# Review of a minibinder against a clostridial acyl-CoA thioesterase

Target, the acyl-CoA thioesterase of [Clostridium] aminophilum: MEEMTQLTDEQLGKIRENRNKDNTFAYEMGFQGVRLSAGHCRGELTVTEHLMNPIGSVHGGCLFTMADSTAGMAASSYGYKVTTMDADFHYLRAGIGVKKLISEAKVLKRGKRAIVVSVDVMDETERVLCTGTFTFMSLGEPYDAVKDVLKSMKK

Starting design, a 92-residue minibinder: GFTFTADGDILNIKFEKGQFIGSLYLDDPDEEPDPWELEVLRVIAANVLGLPSDNDVTDEQLRALFAEFRREVARGEVNPEDFDAFIRRFFQ

In silico complex, binder last:
Amino acid sequence: MEEMTQLTDEQLGKIRENRNKDNTFAYEMGFQGVRLSAGHCRGELTVTEHLMNPIGSVHGGCLFTMADSTAGMAASSYGYKVTTMDADFHYLRAGIGVKKLISEAKVLKRGKRAIVVSVDVMDETERVLCTGTFTFMSLGEPYDAVKDVLKSMKK
Amino acid sequence: GFTFTADGDILNIKFEKGQFIGSLYLDDPDEEPDPWELEVLRVIAANVLGLPSDNDVTDEQLRALFAEFRREVARGEVNPEDFDAFIRRFFQ
Repeated sequence: MEEMTQLTDEQLGKIRENRNKDNTFAYEMGFQGVRLSAGHCRGELTVTEHLMNPIGSVHGGCLFTMADSTAGMAASSYGYKVTTMDADFHYLRAGIGVKKLISEAKVLKRGKRAIVVSVDVMDETERVLCTGTFTFMSLGEPYDAVKDVLKSMKK
Repeated sequence: GFTFTADGDILNIKFEKGQFIGSLYLDDPDEEPDPWELEVLRVIAANVLGLPSDNDVTDEQLRALFAEFRREVARGEVNPEDFDAFIRRFFQ
């Protein structure tokens, strides 16, 4: 499985760092993609008080943003920038008293331009709070981790 | 050199040290390559043919190369992982 990974660990690391910085909306919430491999991303987020909804659970928008950010990063593991095209997302358990969120995204299908990704968002005890399926469109523009290799060949 | 690895209709391209430089989509021989595909084709063709960076290979030639390659792959006449050999044959 990993022997078929098209990007090097170094290239994947650069994409992860780039997305963590450039996704400023999720970054300001405290989201970090902490592991990225071909078709898979783990995200983490420390829950702060301002992320709670009026009833004292983690805001549904925060949970969605975390899922979208994690799934999008998994979709970008093939080297190309992506954008969210569609999402089907389910809130299964209220995040009451949750201090840390964990997300796991796995690519289900890589088509020509569309990439279908499943994602779970969990609490610190690994109980699933939300689950979803996202579709991303590849924009045809690669990350610098890919572009820079090609540029070095043009010397 | 280049390593070409086919995954269905996607051709993934690595260069020396295993660094990924791009993907080519093989599913529709008549579809125009996107700007990055064309750029990847330009660099691969120049490298395979031993041409300098200011060579005379045109976008039209690269589009023709890629269209014919995709047709031959679709017909089972060429192994997509032998794209470098195809380039040499196309340009003689």

The target site included a largely nonpolar helical face (Val146, Val149, Leu150 and Met153), with Tyr80 and Pro142 nearby and Lys154 and Lys155 just beyond it. An N-terminal segment around Gln6 and a basic stretch from Arg110 to Arg113 completed it. The binder met this surface with its second and third strands, several loops and its first helix.

Every structure described here, like every gain, loss or tie, was estimated by computation rather than measured.

## The first helix and the target's C-terminal end

Round 1 tested p.Trp36Tyr in the binder's first helix, where tryptophan lay against target Tyr80, Pro142, Lys147 and Leu150. The variant ranked higher than the starting design and became the current lead. Tyrosine kept the same partners, and binder Val40 now reached Leu150. The smaller ring may have let the helix settle more closely against the target.

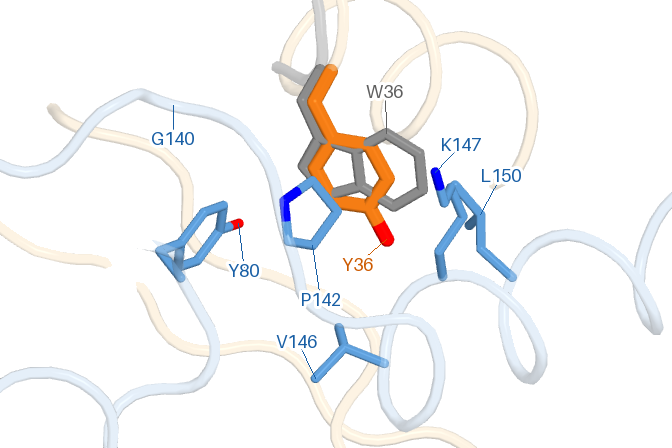
Position 36 in p.Trp36Tyr with target Tyr80, Pro142, Lys147 and Leu150, showing the old side chain in gray, the new one in orange and target residues in blue. Dashes in these pictures mark polar contacts in a single prediction; the text follows the consensus of the predictions, so the two can differ.

Round 2 combined p.Val43Pro/p.Ser53Ala. Val43, in the same helix, rested on target Leu150, Met153 and Lys154, while the loop residue Ser53 only grazed Lys154. The pair was computed to be unfavorable. Proline retained just Leu150, and alanine had no stable partner. Binder Ile21 also lost Leu150 and Met153, and binder Glu39 lost its salt bridge to Lys154. Proline's tendency to distort helices was a plausible cause, although neither substitution was tested alone.

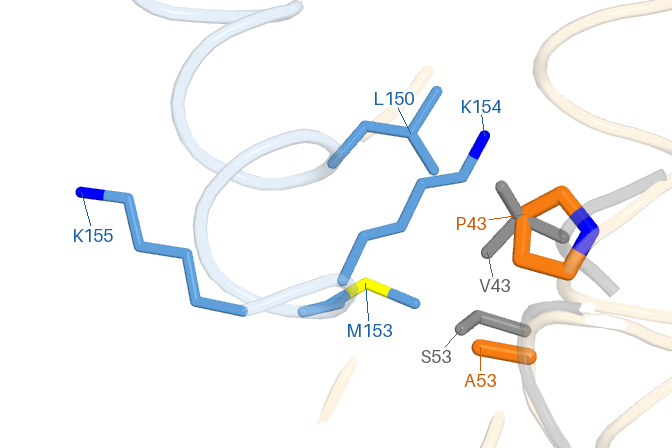
The p.Val43Pro/p.Ser53Ala substitutions with target Leu150, Met153, Lys154 and Lys155.

## The third strand and its surroundings

Round 3 introduced p.Phe20Met/p.Tyr25Asp. In the loop before the third strand, binder Phe20 touched target Gln6, Leu7, Tyr80 and Val146 and made a backbone hydrogen bond to Gln11. Tyr25, on the strand, leaned on target Lys112. This design ranked far below the current lead. Methionine lost Tyr80 and Val146 but kept the other contacts, and aspartate still touched Lys112. A flexible chain may have filled the space less well than a ring, but either substitution could have caused the drop.

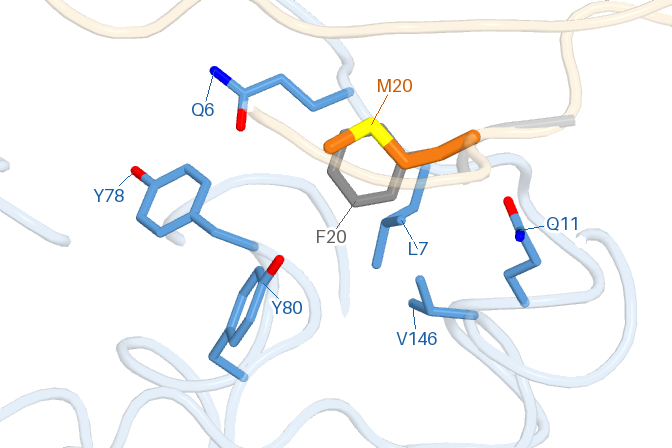
The p.Phe20Met substitution with target Gln6, Leu7, Gln11, Tyr78, Tyr80 and Val146.

Round 4 applied p.Tyr25Asp alone, again replacing the ring beside target Lys112. It was computed to be strongly unfavorable, so round 3 had not established any cost for methionine. Aspartate touched Lys112 without forming a salt bridge, and the contacts did not explain the loss. Possibly the ring covered the lysine's aliphatic stem better, or aspartate, a poor strand former, weakened the sheet.

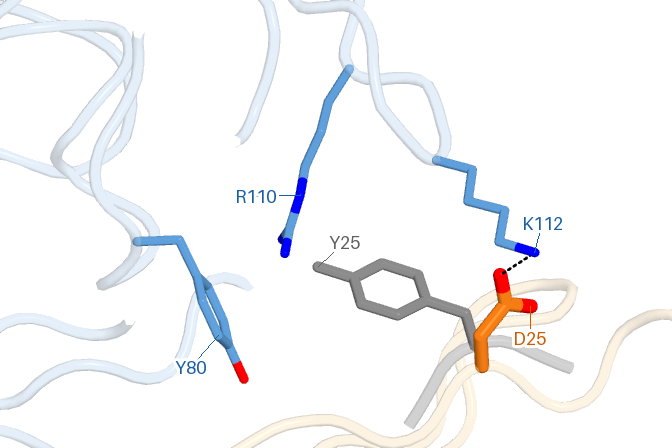
The p.Tyr25Asp substitution with target Tyr80, Arg110 and Lys112.

In round 5, p.Ile21Val/p.Tyr36Trp shortened the strand residue that lay across target Val149, Leu150 and Met153, and restored tryptophan beside Tyr80, Pro142, Lys147 and Leu150. The ranking fell steeply. Valine reached only Val149. Tryptophan kept the partners of position 36, but binder Val40 left Leu150, while binder Ser23 gained side contact with Tyr80. Thinner coverage of the target helix probably mattered, on top of the reversal of round 1.

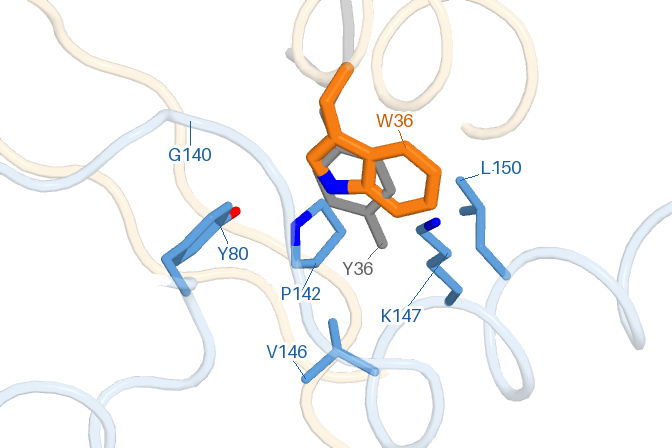
The p.Tyr36Trp substitution with target Tyr80, Gly140, Pro142, Val146, Lys147 and Leu150.

## Loops and central contacts

Round 6 made two loop substitutions, p.Gln19Glu/p.Asp54Glu. Binder Gln19 touched target Val149, whereas Asp54 had no lasting contact. The combination ranked higher and was carried forward as the current lead. Glu19 stayed on Val149, and Glu54 now lay against Lys154 and hydrogen-bonded to the backbone of Lys155. Its extra methylene may have supplied the necessary reach, and added negative charge could suit this lysine-rich region, but the two contributions were not separated.

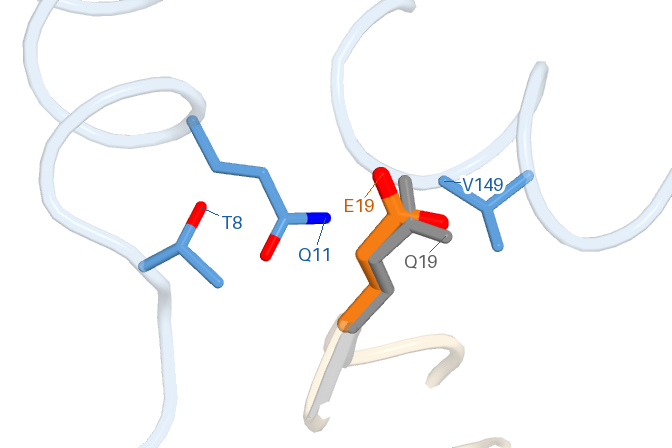
The p.Gln19Glu substitution with target Thr8, Gln11 and Val149.

Round 7 changed neighboring binder residues with p.Phe20Leu/p.Ile21Trp. Phe20 spanned target Gln6, Leu7, Tyr80 and Val146, and Ile21 covered Val149, Leu150 and Met153. The result ranked much lower, and the binder could not be placed reliably on the target. Losing one ring while crowding in a larger one next door may have spoiled the fit, though no dependable contacts were available to check this.

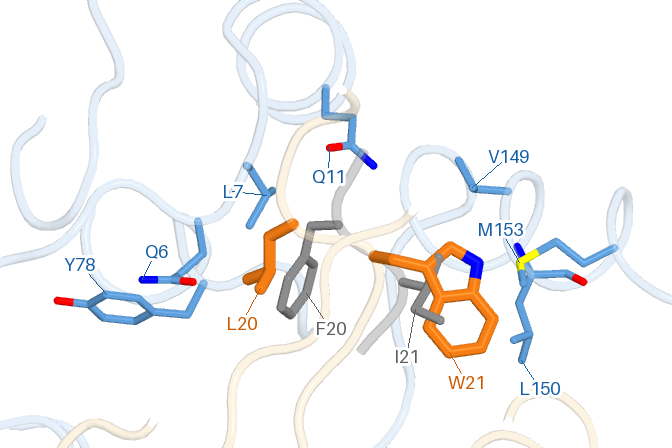
The p.Phe20Leu/p.Ile21Trp variant laid onto the earlier design's pose, with target Gln6, Leu7, Gln11, Tyr78, Val149, Leu150 and Met153.

Round 8 exchanged aromatics through p.Tyr25Phe/p.Tyr36Trp. Binder Tyr25 contacted target Lys112, and Tyr36 contacted Tyr80, Pro142, Lys147 and Leu150. The computed effect was unfavorable. Both new rings kept those partners and binder Asp34 gained a salt bridge to Arg113, but binder Val40 again lost Leu150. Tryptophan's return might have accounted for the decline, leaving the value of the Tyr25 hydroxyl unresolved.

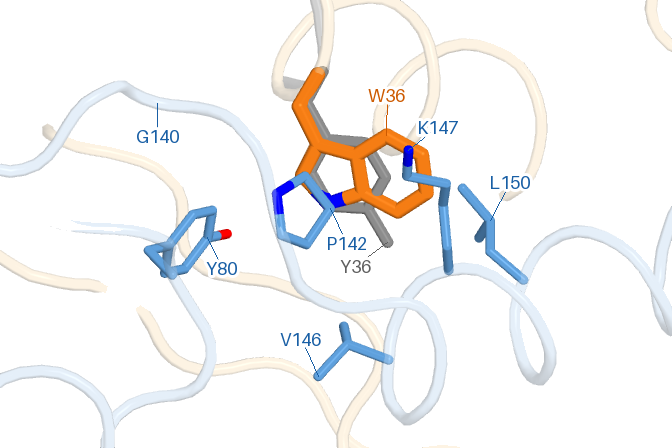
Position 36 in p.Tyr36Trp, with target Tyr80, Pro142, Lys147 and Leu150 among the residues drawn.

For round 9, p.Tyr36Ile/p.Leu51Gln replaced that same helix ring beside target Tyr80 and Pro142, along with a loop leucine whose backbone hydrogen-bonded to target Lys155. The variant ranked far lower and yielded no trustworthy binding arrangement. Isoleucine may have lacked the breadth of a ring, or glutamine may have unsettled the loop.

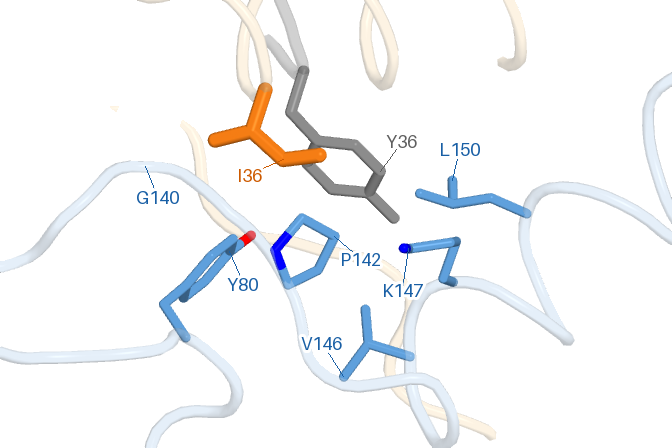
The p.Tyr36Ile substitution with target Tyr80, Gly140, Pro142, Val146, Lys147 and Leu150.

Round 10 paired p.Gly18Ser/p.Ser23Trp. The binder's loop glycine brushed target Gln6 and Thr8, while Ser23, on the third strand, hydrogen-bonded to Arg110 and, through its backbone, to Tyr80. This was computed to be highly unfavorable. Ser18 just brushed Thr8, and Trp23 rested on Tyr80 with neither hydrogen bond. Binder Phe20 lost Tyr80, and binder Asp27 lost its salt bridge to Lys112. New contacts from binder Asp7 to Met4 and binder Glu37 to Lys112 did not compensate. The bulky ring may have displaced the strand, although losing glycine's flexibility could also have contributed.

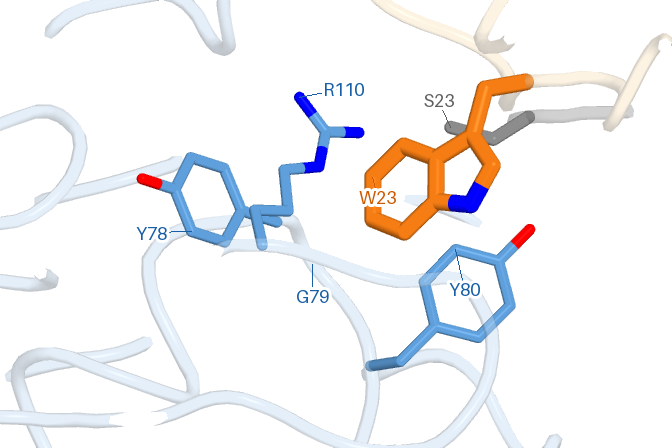
The p.Ser23Trp substitution with target Tyr78, Gly79, Tyr80 and Arg110.

## The first helix and the second strand

Round 11 tested p.Val43Gln, at the binder's helix contact with target Leu150, Met153 and Lys154. It fell well below the current lead, a large drop. Glutamine made no persistent contact, binder Val40 lost Leu150, and binder Glu54 lost its hydrogen bond to Lys155, although binder Tyr25 picked up Arg113. A longer, polar side chain apparently suited this greasy patch poorly.

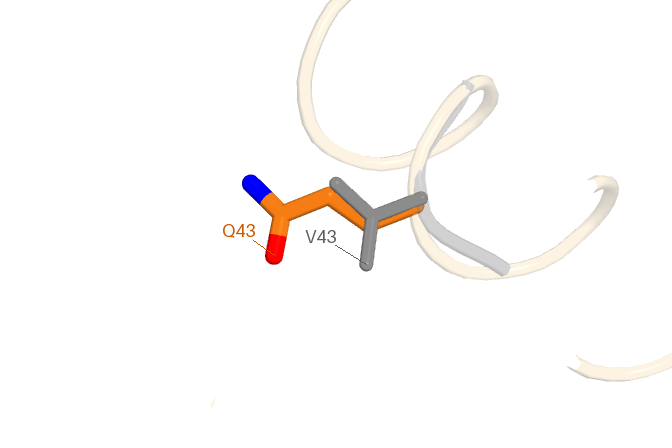
The p.Val43Gln substitution, with the old binder laid onto the new pose and no target residue close enough to be drawn.

Round 12 brought p.Lys14Asn/p.Ala46Glu. Binder Lys14, on the second strand, touched target Gln6 and hydrogen-bonded to the backbone of target Thr5, while Ala46, in the first helix, skimmed Lys155. The ranking was essentially unchanged, and the current lead was retained. Asn14 bonded to the Gln6 backbone instead, and Glu46 found no steady partner. Binder Glu54 lost Lys154 and Lys155, while binder Tyr25 gained Arg113. These shifts may have canceled out or simply mattered little.

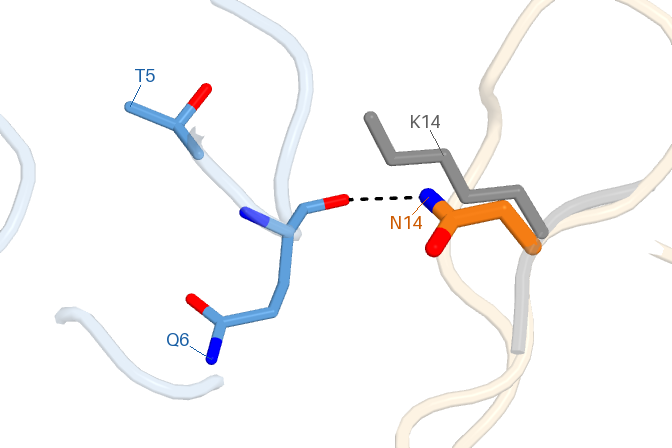
The p.Lys14Asn substitution with target Thr5 and Gln6.

Round 13 placed p.Val43Met where valine met target Leu150, Met153 and Lys154. The substitution was computed to be unfavorable. Methionine kept all those partners, yet binder Val40 lost Leu150 and binder Glu54 lost its bond to Lys155. Its length may have held the helix away from the target. Together with the proline and glutamine variants, this suggested a need for a compact, nonpolar residue compatible with a helix.

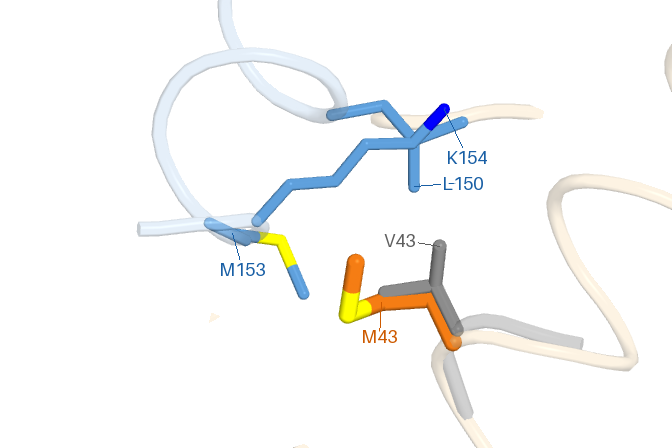
The p.Val43Met substitution with target Leu150, Met153 and Lys154.

## Across the binder's strands

In round 14, p.Ile21Lys replaced the third-strand contact with target Val149, Leu150 and Met153. The design ranked far lower, with no credible position on the target. Burying a charge against nonpolar residues was probably costly. The valine and tryptophan variants, though each carried another substitution, hinted that size mattered here too.

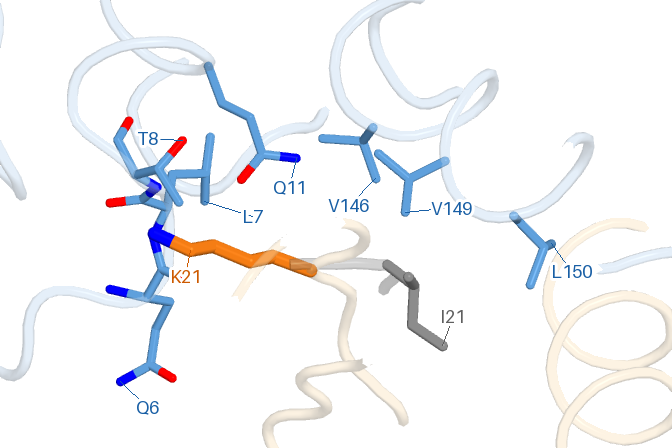
The p.Ile21Lys variant laid onto the earlier design's pose, with target Leu7, Val146, Val149 and Leu150 among the residues drawn.

Round 15 made p.Thr5Asn in the binder's first strand, where threonine had only glancing contact with target Gln6. The computation found it strongly unfavorable and gave no reliable complex. So slight a contact could not explain the result. Threonine favors strands more than asparagine does, so the binder's own fold may have suffered.

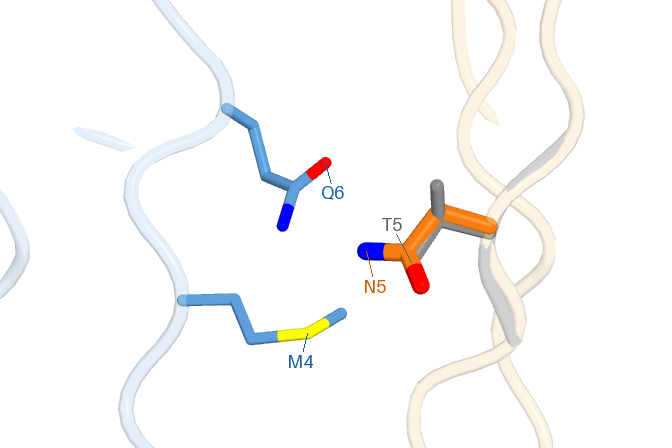
The p.Thr5Asn variant laid onto the earlier design's pose, with target Met4 and Gln6.

Round 16 tested p.Lys14Gln/p.Phe15Asn. Binder Lys14 touched target Gln6 and bonded to the target's Thr5 backbone, and Phe15, in the following loop, lay on Met153. The pair ranked higher and became the current lead. Gln14 both touched Gln6 and hydrogen-bonded to its backbone. Asn15 kept Met153, although binder Ile21 lost it. The contacts offered no clear explanation. Removing a positive charge near a basic site or making the loop more polar might have helped, and neither substitution could be credited alone.

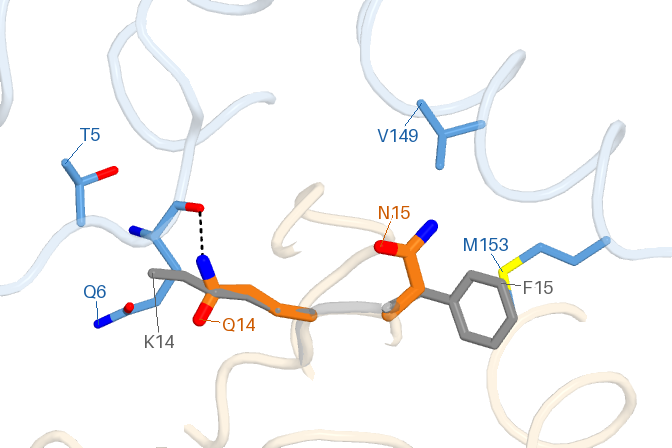
The p.Lys14Gln/p.Phe15Asn substitutions with target Thr5, Gln6, Val149 and Met153.

## The whole interface

The best design overall came from round 16 and carried p.Lys14Gln/p.Phe15Asn/p.Gln19Glu/p.Trp36Tyr/p.Asp54Glu. It ranked far higher than the starting design, and its interface was predicted with confidence.

Final sequence: GFTFTADGDILNIQNEKGEFIGSLYLDDPDEEPDPYELEVLRVIAANVLGLPSENDVTDEQLRALFAEFRREVARGEVNPEDFDAFIRRFFQ

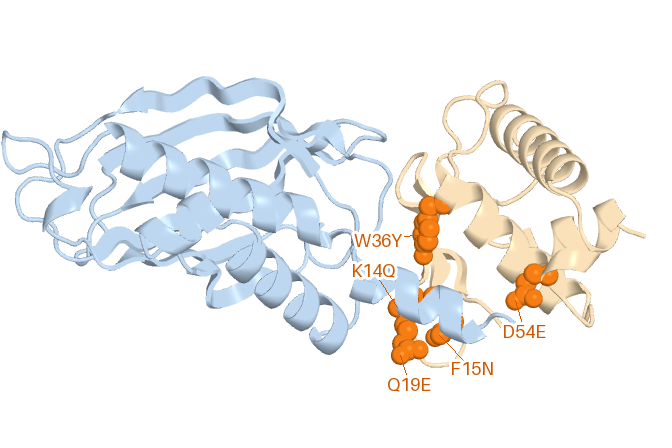
The whole final complex, with the target in pale blue, the binder in pale orange and side chains that differ from the start as orange spheres.

The predictions favored closely fitted nonpolar coverage of the target's C-terminal helix. That meant binder Ile21 on Val149 and Leu150, the compact Val43 on Leu150 and Lys154, and tyrosine rather than tryptophan at position 36, which went with Val40 also reaching Leu150. Binder Phe20 linked the target's N-terminal segment to Tyr80 and Val146, although its ring was never replaced in isolation.

Along the basic stretch, the favored design kept a small hydrogen-bonding Ser23 beside target Tyr80 and Arg110, and an aromatic Tyr25 on Lys112. Acidic binder residues lined the edges, with Asp27 and Glu31 at Lys112, Asp34 at Arg113, and Glu39 and Glu54 at Lys154. Glu19, Glu54 and the neutral, polar Gln14 and Asn15 were supported only as paired substitutions.

The predictions argued against lysine at binder position 21, longer side chains at 43, aspartate at 25 despite the neighboring lysine, and asparagine in place of the first strand's Thr5. More tentatively, they disfavored proline at 43, bulk at 23, resizing Ile21 and removing the ring at 36.